# Designing a nanobody against PhoU

The target is PhoU, a phosphate-specific transport system accessory protein from Alphaproteobacteria. The site is a helical surface mixing charged side chains with small hydrophobic patches, and the binder is a 126-residue nanobody.

Target sequence: MATLSPQSSHQERLDLETSLSRMAAQVENQLANAVTAFERRDLAAAEKVIEGDERIDALDHAIEAKVMELLQKGPLPEDALREVMTVSKLAGELERVGDLAKNVSKRTLVVSREAPARPTSGVARMGRASLRQFSDILNAYAARNLSAAIAVWSGDDDLDQLYNSVFEEILVAMMHDSSNINACTHLVFTAKNFERVGDHATNIAEALHFLLTGSRIIENRPKGDKTSTTVVSPPKQSGSAAG

Starting nanobody: QVQLVESGGGLVQPGGSLRLSCVASGFTFSDDGYNEMGWFRQAPGKEREGLSRIITSRGIYTSYSDSVKGRFTISRDNAKNTVYLQMNSLKPEDTAVYYCARPKDELSYFSEYAYWGQGTQVTVSS

Predicted structure:
Amino acid sequence: MATLSPQSSHQERLDLETSLSRMAAQVENQLANAVTAFERRDLAAAEKVIEGDERIDALDHAIEAKVMELLQKGPLPEDALREVMTVSKLAGELERVGDLAKNVSKRTLVVSREAPARPTSGVARMGRASLRQFSDILNAYAARNLSAAIAVWSGDDDLDQLYNSVFEEILVAMMHDSSNINACTHLVFTAKNFERVGDHATNIAEALHFLLTGSRIIENRPKGDKTSTTVVSPPKQSGSAAG
Amino acid sequence: QVQLVESGGGLVQPGGSLRLSCVASGFTFSDDGYNEMGWFRQAPGKEREGLSRIITSRGIYTSYSDSVKGRFTISRDNAKNTVYLQMNSLKPEDTAVYYCARPKDELSYFSEYAYWGQGTQVTVSS
């Protein structure tokens, strides 16, 4: 039975948006700390990131519970429903970035006990690029800035190219000195985690575009021959080395 | 002890502007990204209404109710432990007691704010 008044529905949606903002700020901080801990080989900082993921999980669960509660109270106007569903989608994307930051920090604990392999600086550069892209989409979301969202969406291929370059560097390091194999393996997983942050930033950009316009980015712009290899490369699957 | 003190209310003509301040004491705004402050109002005979919220460590994370979006702006000055509500294009229906508030923790929402100010009266009348 639907009992929400327009004023009561506004208050609950305001609360929900605020909860999403709390989560976004904490995930951004976790990713930044994971990148810095990896770059500086800081074990204590990496452990704090791993522990801090519990707060992000709790926020995700609280948002999911409230979304369910609002949907169960009765039908919402189309705009309000779209907003609530977008919050749920974004919370899921944010939780996944939090998991990636945690996983990077777990790799930091292992890889930092040995001397740094040569590709480490390339992976760190990748981390900073992924954080920049993530911060950019959060800024666009907070500002409801469509142009900025499209810019982030359009630039996702840059992380894929950087990943391919870093992956080649890691392979060369493995072939040059077999004592590097353990460290380089962890660097591959770390680089892939950073690359996947870009995928989630792209997903957030698509969700924001749909929220603001009612249309998906892909529907608004053909991508056939621009970065063109979409039909031959699997661009968003886990760890694809396709260029 | 946590205290929140609002100021800046008063009588104003329709179309006018006011700036509310909320000075916090008993805690300092955090750099961890969850130190939140909010503005609420309550008109006579009506339920308390949430208006705007800000994550004080990252000022870009703000939200507004539809009733005030575009007219009201929340901001903060962390050096002064203060949040502000700039109210423009005021209407008679904005007449209410305005409160600032702080949630208990990062998981609080849906009117679960634990710390409230005494309120400041805003009256919009010709």
């Amino acid at each position: 039975m639907a009992t929400l008044s327009p004023q009561s529905s506004h208050q609950e949606r305001l609360d929900l948006e605020t909860s999403l903002s709390r989560m976004a700020a904490q995930v951004e901080n976790q990713l930044a700390n994971a990148v810095t801990a990896f770059e500086r080989r800081d074990l204590a900082a990496a452990e704090k990131v791993i522990e801090g993921d519990e707060r992000i999980d709790a926020l995700d669960h609280a948002i999911e519970a409230k979304v369910m509660e609002l949907l169960q109270k009765g039908p919402l106007p189309e705009d309000a429903l779209r907003e609530v569903m977008t919050v749920s989608k974004l919370a899921g994307e944010l939780e996944r970035v939090g998991d990636l930051a945690k996983n990077v920090s777990k790799r930091t604990l292992v890889v930092s006990r040995e001397a740094p392999a040569r590709p480490t600086s390339g992976v760190a550069r990748m981390g900073r690029a992924s954080l920049r892209q993530f911060s950019d989409i959060l800024n666009a979301y907070a500002a409801r800035n469509l142009s900025a969202a499209i810019a982030v969406w359009s630039g996702d291929d840059d992380l894929d190219q950087l990943y391919n370059s870093v992956f080649e560097e890691i392979l060369v390091a493995m072939m040059h000195d077999s004592s590097n194999i353990n460290a380089c393996t962890h660097l591959v997983f770390t680089a892939k985690n950073f690359e996947r942050v870009g995928d989630h930033a792209t997903n957030i950009a698509e969700a924001l575009h749909f929220l603001l316009t009612g249309s998906r980015i892909i529907e608004n712009r053909p991508k056939g021959d621009k970065t063109s290899t979409t039909v031959v490369s699997p661009p968003k699957q886990s760890g694809s080395a396709a260029g | 002890q946590v205290q929140l003190v609002e100021s800046g209310g008063g009588l104003v003509q329709p179309g006018g502007s006011l700036r509310l301040s909320c000075v916090a004491s008993g805690f300092t705004f955090s750099d961890d990204g969850y130190n939140e402050m909010g503005w609420f109002r309550q008109a006579p005979g009506k339920e308390r209404e949430g208006l705007s919220r800000i994550i004080t460590s990252r000022g870009i994370y703000t939200s507004y109710s539809d009733s005030v979006k575009g007219r009201f702006t929340i901001s903060r000055d962390n050096a002064k432990n203060t949040v502000y509500l700039q109210m423009n294009s005021l209407k008679p229906e904005d007449t209410a007691v305005y409160y600032c508030a702080r949630p208990k923790d990062e998981l609080s929402y849906f009117s679960e704010y634990a710390y409230w100010g005494q309120g400041t009266q805003v009256t919009v009348s010709s």

All structures and binding effects here are computed and would need checking by experiment. Residues are numbered sequentially along each chain, not by an antibody scheme.

At the start, binder Glu36 in CDR1 pairs with target Arg22, CDR2 lies along the target from Leu14 to Glu28, and CDR3 reaches target residues from Arg55 to Lys66. Each mutant is made from, and compared with, the running best, initially this nanobody.

## Mutant 1

On a budget that covers only improved binders, does p.Gly33Phe with p.Tyr61Met and p.Phe110Asn qualify? It doesn't; predicted binding drops sharply.

Binder Tyr61 originally rests on target Ser21, Ala24 and Ala25 and hydrogen-bonds to Glu28. Binder Phe110 contacts target Asp15, while binder Gly33 only grazes the surface. The mutant cannot be placed reliably. Losing two aromatic rings or adding bulk at position 33 could be responsible.

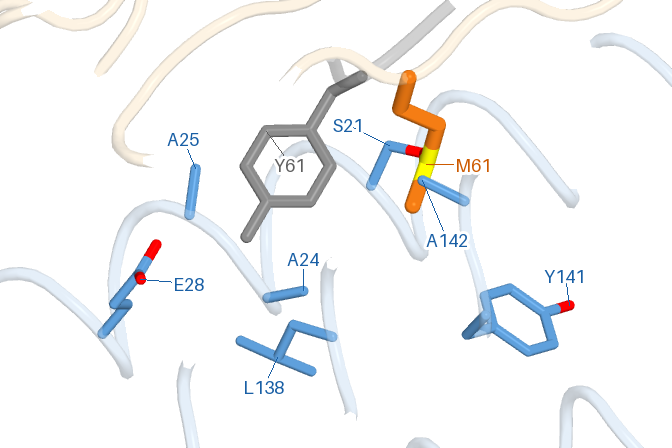
Binder p.Tyr61Met is shown with the old side chain gray, the new one orange, and target residues including Ser21, Ala24 and Glu28 blue. Dashes in these pictures mark polar contacts in a single prediction; a bond that most other predictions lack is treated as absent in the text.

## Mutant 2

Would p.Arg53Tyr, p.Ile55Trp and p.Leu107Lys together disrupt binding? Yes, predicted binding is severely disrupted.

In the running best, binder Arg53 forms a salt bridge with target Asp15, binder Ile55 sits against target Ser21 and Arg22, and binder Leu107 covers target Ala58 and Leu59. With all three changed and no dependable model of the complex, the cause cannot be assigned.

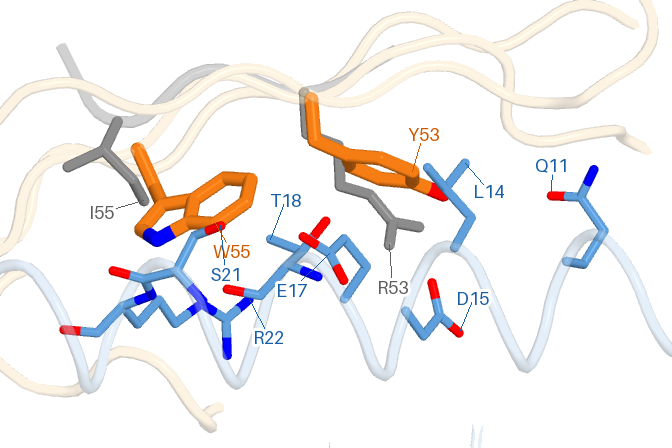
Binder p.Arg53Tyr and p.Ile55Trp are overlaid on the earlier pose near target Asp15, Ser21 and Arg22.

## Mutant 3

Is binding tighter or looser after p.Ile55Arg? Much looser, by prediction.

Binder Ile55 offers a compact hydrocarbon surface to target Ser21 and Arg22, and the arginine mutant finds no convincing placement. A long, positive side chain probably fits poorly here, especially beside another arginine.

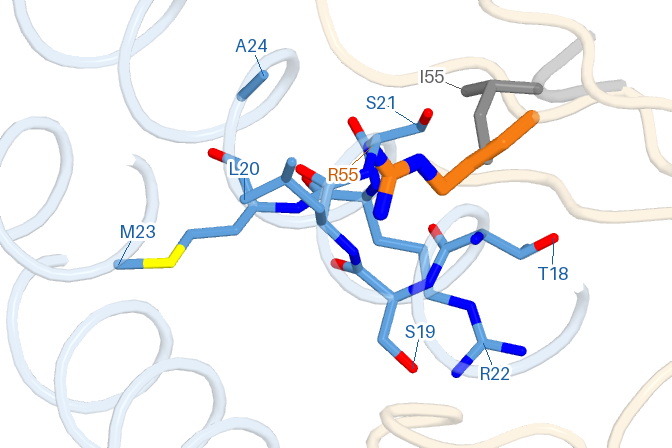
Binder p.Ile55Arg is overlaid on the earlier pose beside target Ser21 and Arg22.

## Mutant 4

If p.Leu107Asp goes into the binder, is the complex more or less stable? It is predicted to be far more stable, and this mutant becomes the running best.

Binder Leu107 in CDR3 lies against target Ala58 and Leu59, whereas the aspartate has no lasting contact. The nanobody shifts: its Tyr34 meets target Ala25, its Ser57 hydrogen-bonds to target Asn29, and its Arg58 leans on target Glu28. Binder Arg58 and Ile60 release target Asn139, and Ile60 also leaves target Ala142. Removing the leucine may allow a better overall seating, since local contacts do not explain the gain.

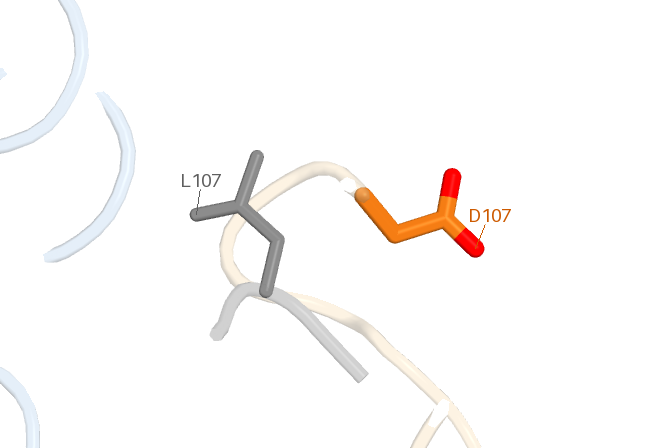
Binder p.Leu107Asp is shown with the old binder overlaid on the new pose and no target residue near enough to draw.

## Mutant 5

Would p.Ser57Gly make a stronger or weaker candidate? Neither; predicted binding seems equivalent, so the serine stays.

Glycine at this CDR2 position gives up the hydrogen bond to target Asn29 and only brushes target Ala25. That bond apparently adds little, perhaps because water can replace it.

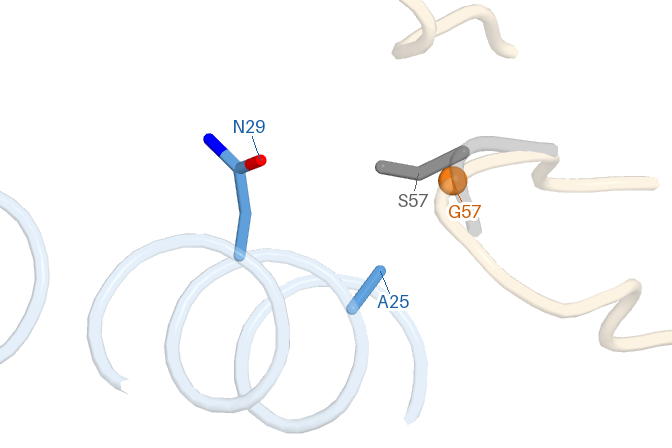
Binder p.Ser57Gly appears with target Ala25 and Asn29.

## Mutant 6

If only better binders merit the expense, does p.Tyr34Thr with p.Ile55Ser and p.Gly59His make the cut? It doesn't; computed binding falls steeply.

Beforehand, binder Tyr34 touches target Ala25, binder Ile55 covers target Ser21 and Arg22, and binder Gly59 hardly reaches target Glu28 and Asn139. No trustworthy pose emerges afterward. The smaller threonine and serine may leave gaps in the packing, though the histidine could also contribute.

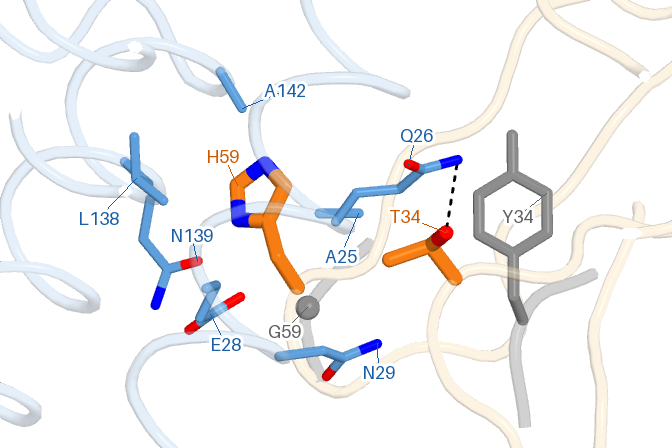
Binder p.Gly59His and p.Tyr34Thr appear with target Ala25, Glu28 and Asn139.

## Mutant 7

Would p.Glu36Lys disrupt binding? Yes, the predicted disruption is large.

Binder Glu36 forms a salt bridge with target Arg22, and the lysine mutant has no reliable bound arrangement. Reversing the charge probably turns attraction into repulsion.

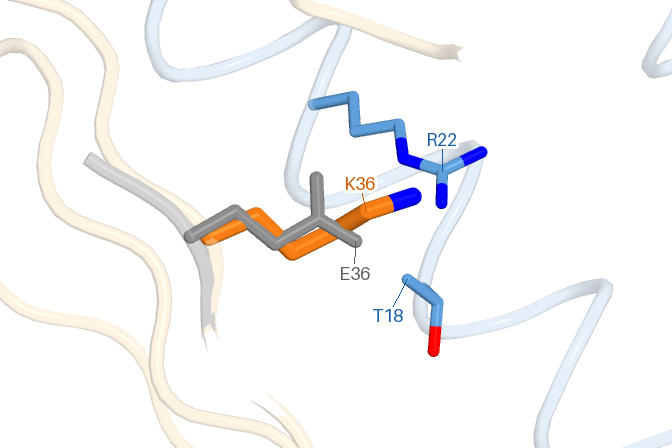
Binder p.Glu36Lys is overlaid on the earlier pose near target Thr18 and Arg22.

## Mutant 8

Tighter or looser binding after p.Arg53Phe? Neither, really, in the prediction, and the arginine is kept.

Phenylalanine loses the salt bridge to target Asp15 but preserves CDR2's packing against target Leu14 and Thr18. Elsewhere, binder Tyr34 meets target Gln26, and binder Ser63 and Ser111 gain hydrogen bonds to target Thr18 and Arg22, respectively. The salt bridge seems either dispensable or offset by these gains.

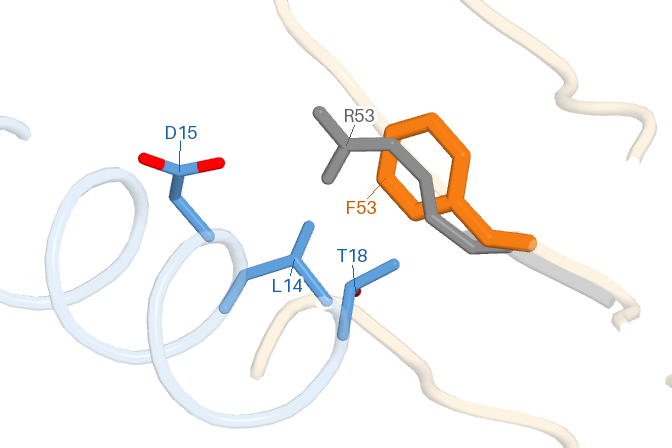
Binder p.Arg53Phe appears with target Leu14, Asp15 and Thr18.

## Mutant 9

With p.Ile55Gln, p.Arg58Lys and p.Ser111Asp, is the complex more or less stable? Far less stable, as modelled.

In the running best, binder Arg58 lies across target Glu28, Asn29 and Ala32, and binder Ser111 skims target Arg22. The mutant's placement is uncertain. A polar replacement for binder Ile55 is a plausible cause, given mutant 3, but its effect is not isolated.

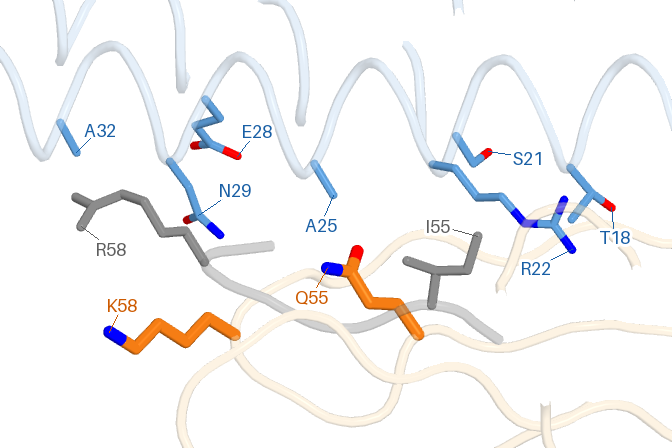
Binder p.Arg58Lys and p.Ile55Gln are overlaid on the earlier pose near target Ser21, Arg22, Glu28 and Asn29.

## Mutant 10

Would p.Arg53Asp, p.Ile55Trp and p.Arg58Asn give a stronger or weaker candidate? Much weaker, the prediction suggests.

No credible pose is available, so only the old contacts offer clues. Aspartate would face the like charge of target Asp15, tryptophan might crowd target Ser21 and Arg22, and asparagine may be too short to span target Glu28, Asn29 and Ala32.

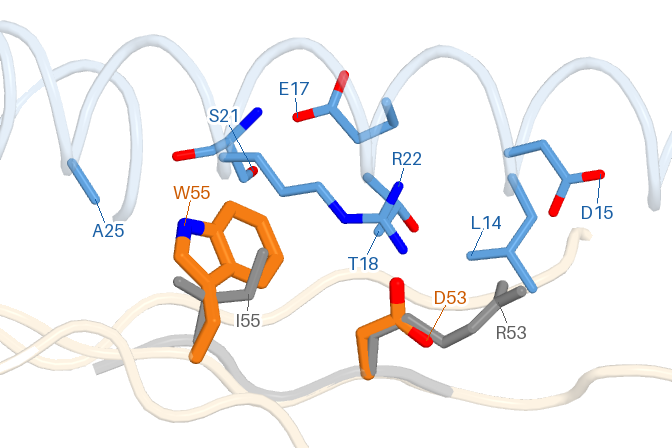
Binder p.Ile55Trp and p.Arg53Asp are overlaid on the earlier pose near target Asp15, Ser21 and Arg22.

## Mutant 11

With funds only for improvements, does p.Phe29Asp with p.Gly59Arg and p.Ser111Thr qualify? It qualifies; predicted binding goes up, and all three mutations enter the running best.

Where glycine scarcely reaches the surface, binder Arg59 in CDR2 forms a salt bridge with target Glu28. It also hydrogen-bonds to target Asn139 and the Ser135 backbone, packing against both residues and Leu138. Binder position 29 has no persistent contact before or after, and position 111 loses its faint touch on target Arg22. Binder Asp32 and Tyr61 gain contacts with target Asn29 and Tyr141, respectively. The new arginine offers a plausible explanation, although it is never tested alone.

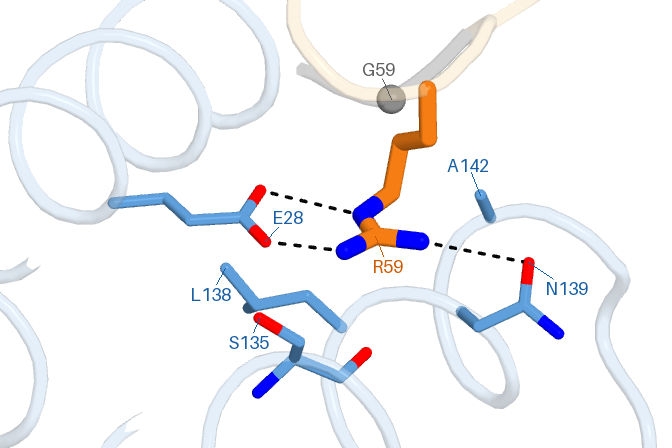
Binder p.Gly59Arg appears with target Glu28, Ser135, Leu138 and Asn139.

## Mutant 12

Would p.Glu36Trp, p.Ile55Trp and p.Tyr109Gln disrupt binding? Yes, modelled binding suffers greatly.

Binder Trp36 touches target Thr18 and Arg22 but cannot keep the salt bridge, while binder Trp55 trades target Ser21 for Ala25. Binder Gln109 loses the tyrosine's hold on target Ala58 and Ala62. Contacts from binder Asp32 and Arg58 around target Asn29 also disappear. Added bulk seems a poor substitute for matched charge and shape.

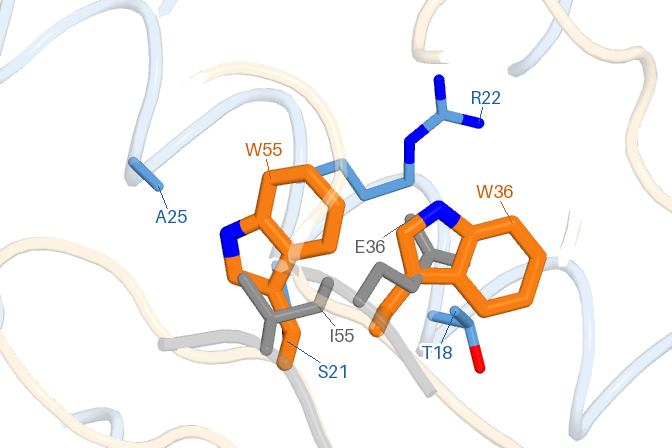
Binder p.Ile55Trp and p.Glu36Trp appear with target Thr18, Ser21, Arg22 and Ala25.

## Mutant 13

Is binding tighter or looser after p.Asp32Asn, p.Asp107Ser and p.Thr111Ser? Neither, as computed, so the running best stands.

Binder Asn32 still touches target Asn29, and binder Ser107, like the aspartate, only grazes target Arg55. Binder Ser111 gains a hydrogen bond to target Asp15, and contacts with target Gln26 and Ile63 appear elsewhere, without net benefit. Negative charge at binder position 107 therefore seems unnecessary, unless the other changes compensate.

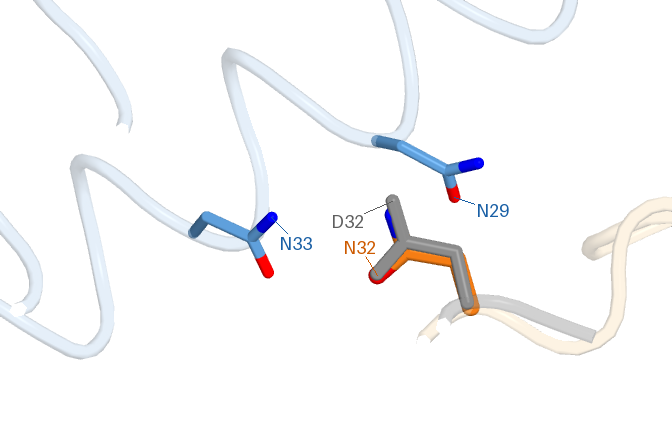
Binder p.Asp32Asn appears with target Asn29 and Asn33.

## Mutant 14

If p.Ile55Val, p.Arg58Lys and p.Tyr109Leu go in, is the complex more or less stable? It is predicted to be about equally stable, and none is carried forward.

Each keeps part of the old footprint: binder Val55 on target Ser21, binder Lys58 on target Glu28 and Asn29, and binder Leu109 on target Ala58. Position 58 loses its salt bridge, and binder Arg59 loses packing against target Ser135. Preserving hydrophobic or positive character may be enough here, which also makes lysine a less likely culprit in mutant 9.

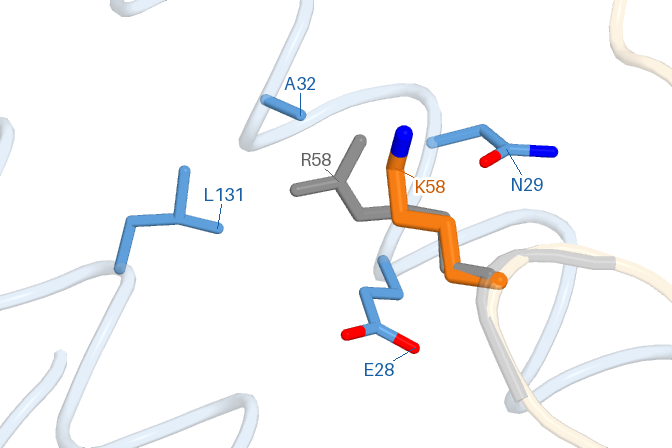
Binder p.Arg58Lys appears with target Glu28, Asn29, Ala32 and Leu131.

## Mutant 15

Would p.Arg58Val, p.Arg59Val and p.Tyr61Lys make a stronger or weaker candidate? Far weaker, it seems from the prediction.

Both binder arginines pair with target Glu28, which valines cannot do. Binder Tyr61 covers target Ser21, Ala24, Ala25, Tyr141 and Ala142, a largely nonpolar patch probably ill suited to lysine. The mutant has no well-defined pose, and these effects cannot be separated.

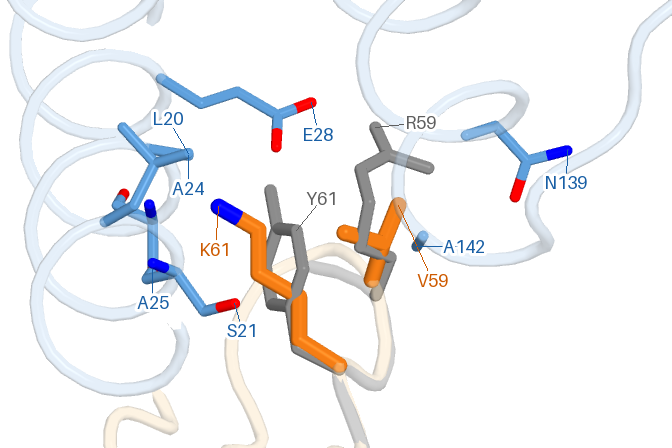
Binder p.Tyr61Lys and p.Arg59Val are overlaid on the earlier pose near target Ala24, Glu28, Asn139 and Ala142.

## Mutant 16

Does p.Arg53His earn a place in a budget reserved for gains? It doesn't; predicted binding is flat, and the arginine stays.

Histidine keeps contact with target Thr18 but loses target Leu14 and the Asp15 salt bridge, while binder Thr111 now touches that aspartate. As with phenylalanine, the ion pair appears replaceable.

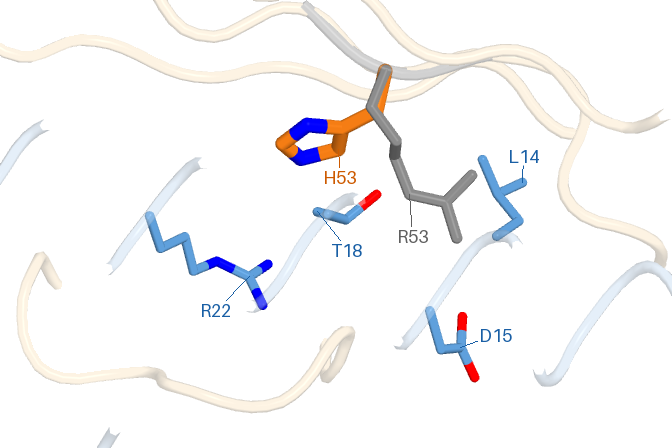
Binder p.Arg53His appears with target Leu14, Asp15, Thr18 and Arg22.

## The resulting design

The overall best is mutant 11, carrying p.Phe29Asp, p.Gly59Arg, p.Leu107Asp and p.Ser111Thr. Its interface is confidently modelled, and it is predicted to bind far better than the starting nanobody.

Final sequence: QVQLVESGGGLVQPGGSLRLSCVASGFTDSDDGYNEMGWFRQAPGKEREGLSRIITSRRIYTSYSDSVKGRFTISRDNAKNTVYLQMNSLKPEDTAVYYCARPKDEDSYFTEYAYWGQGTQVTVSS

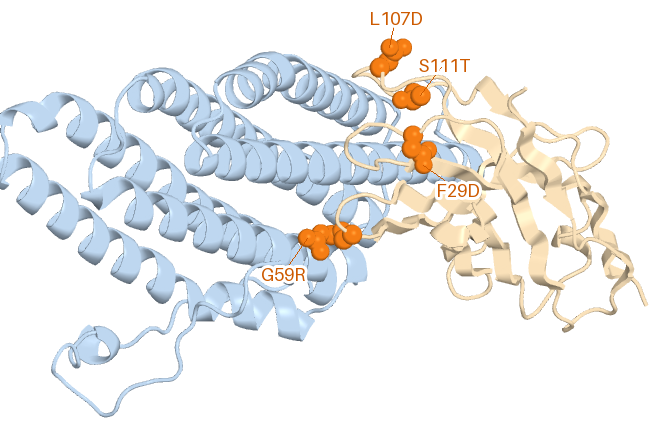
The whole final complex shows the target pale blue, the binder pale orange, and side chains that differ from the start as orange spheres.

## What PhoU wants from a binder

Around target Ser21 and Arg22, the predictions favor an acidic side chain at binder position 36 and a compact, branched hydrophobic one at 55. Around target Glu28, they favor long, positive side chains at binder positions 58 and 59, with binder Tyr61 covering the neighboring alanines. Binder Tyr109 and Phe110 supply hydrophobic packing from CDR3. Support for these last five positions comes only from combined mutations.

At binder position 107, the predictions favor a small polar residue over leucine, even at the cost of direct contact. Binder position 53 tolerates phenylalanine or histidine, and 57 tolerates glycine.

The clearest things to avoid are positive charges at binder positions 36 and 55. Combined mutations also argue against bulky or polar residues at 55, and against removing the CDR2 arginines facing target Glu28 together with binder Tyr61.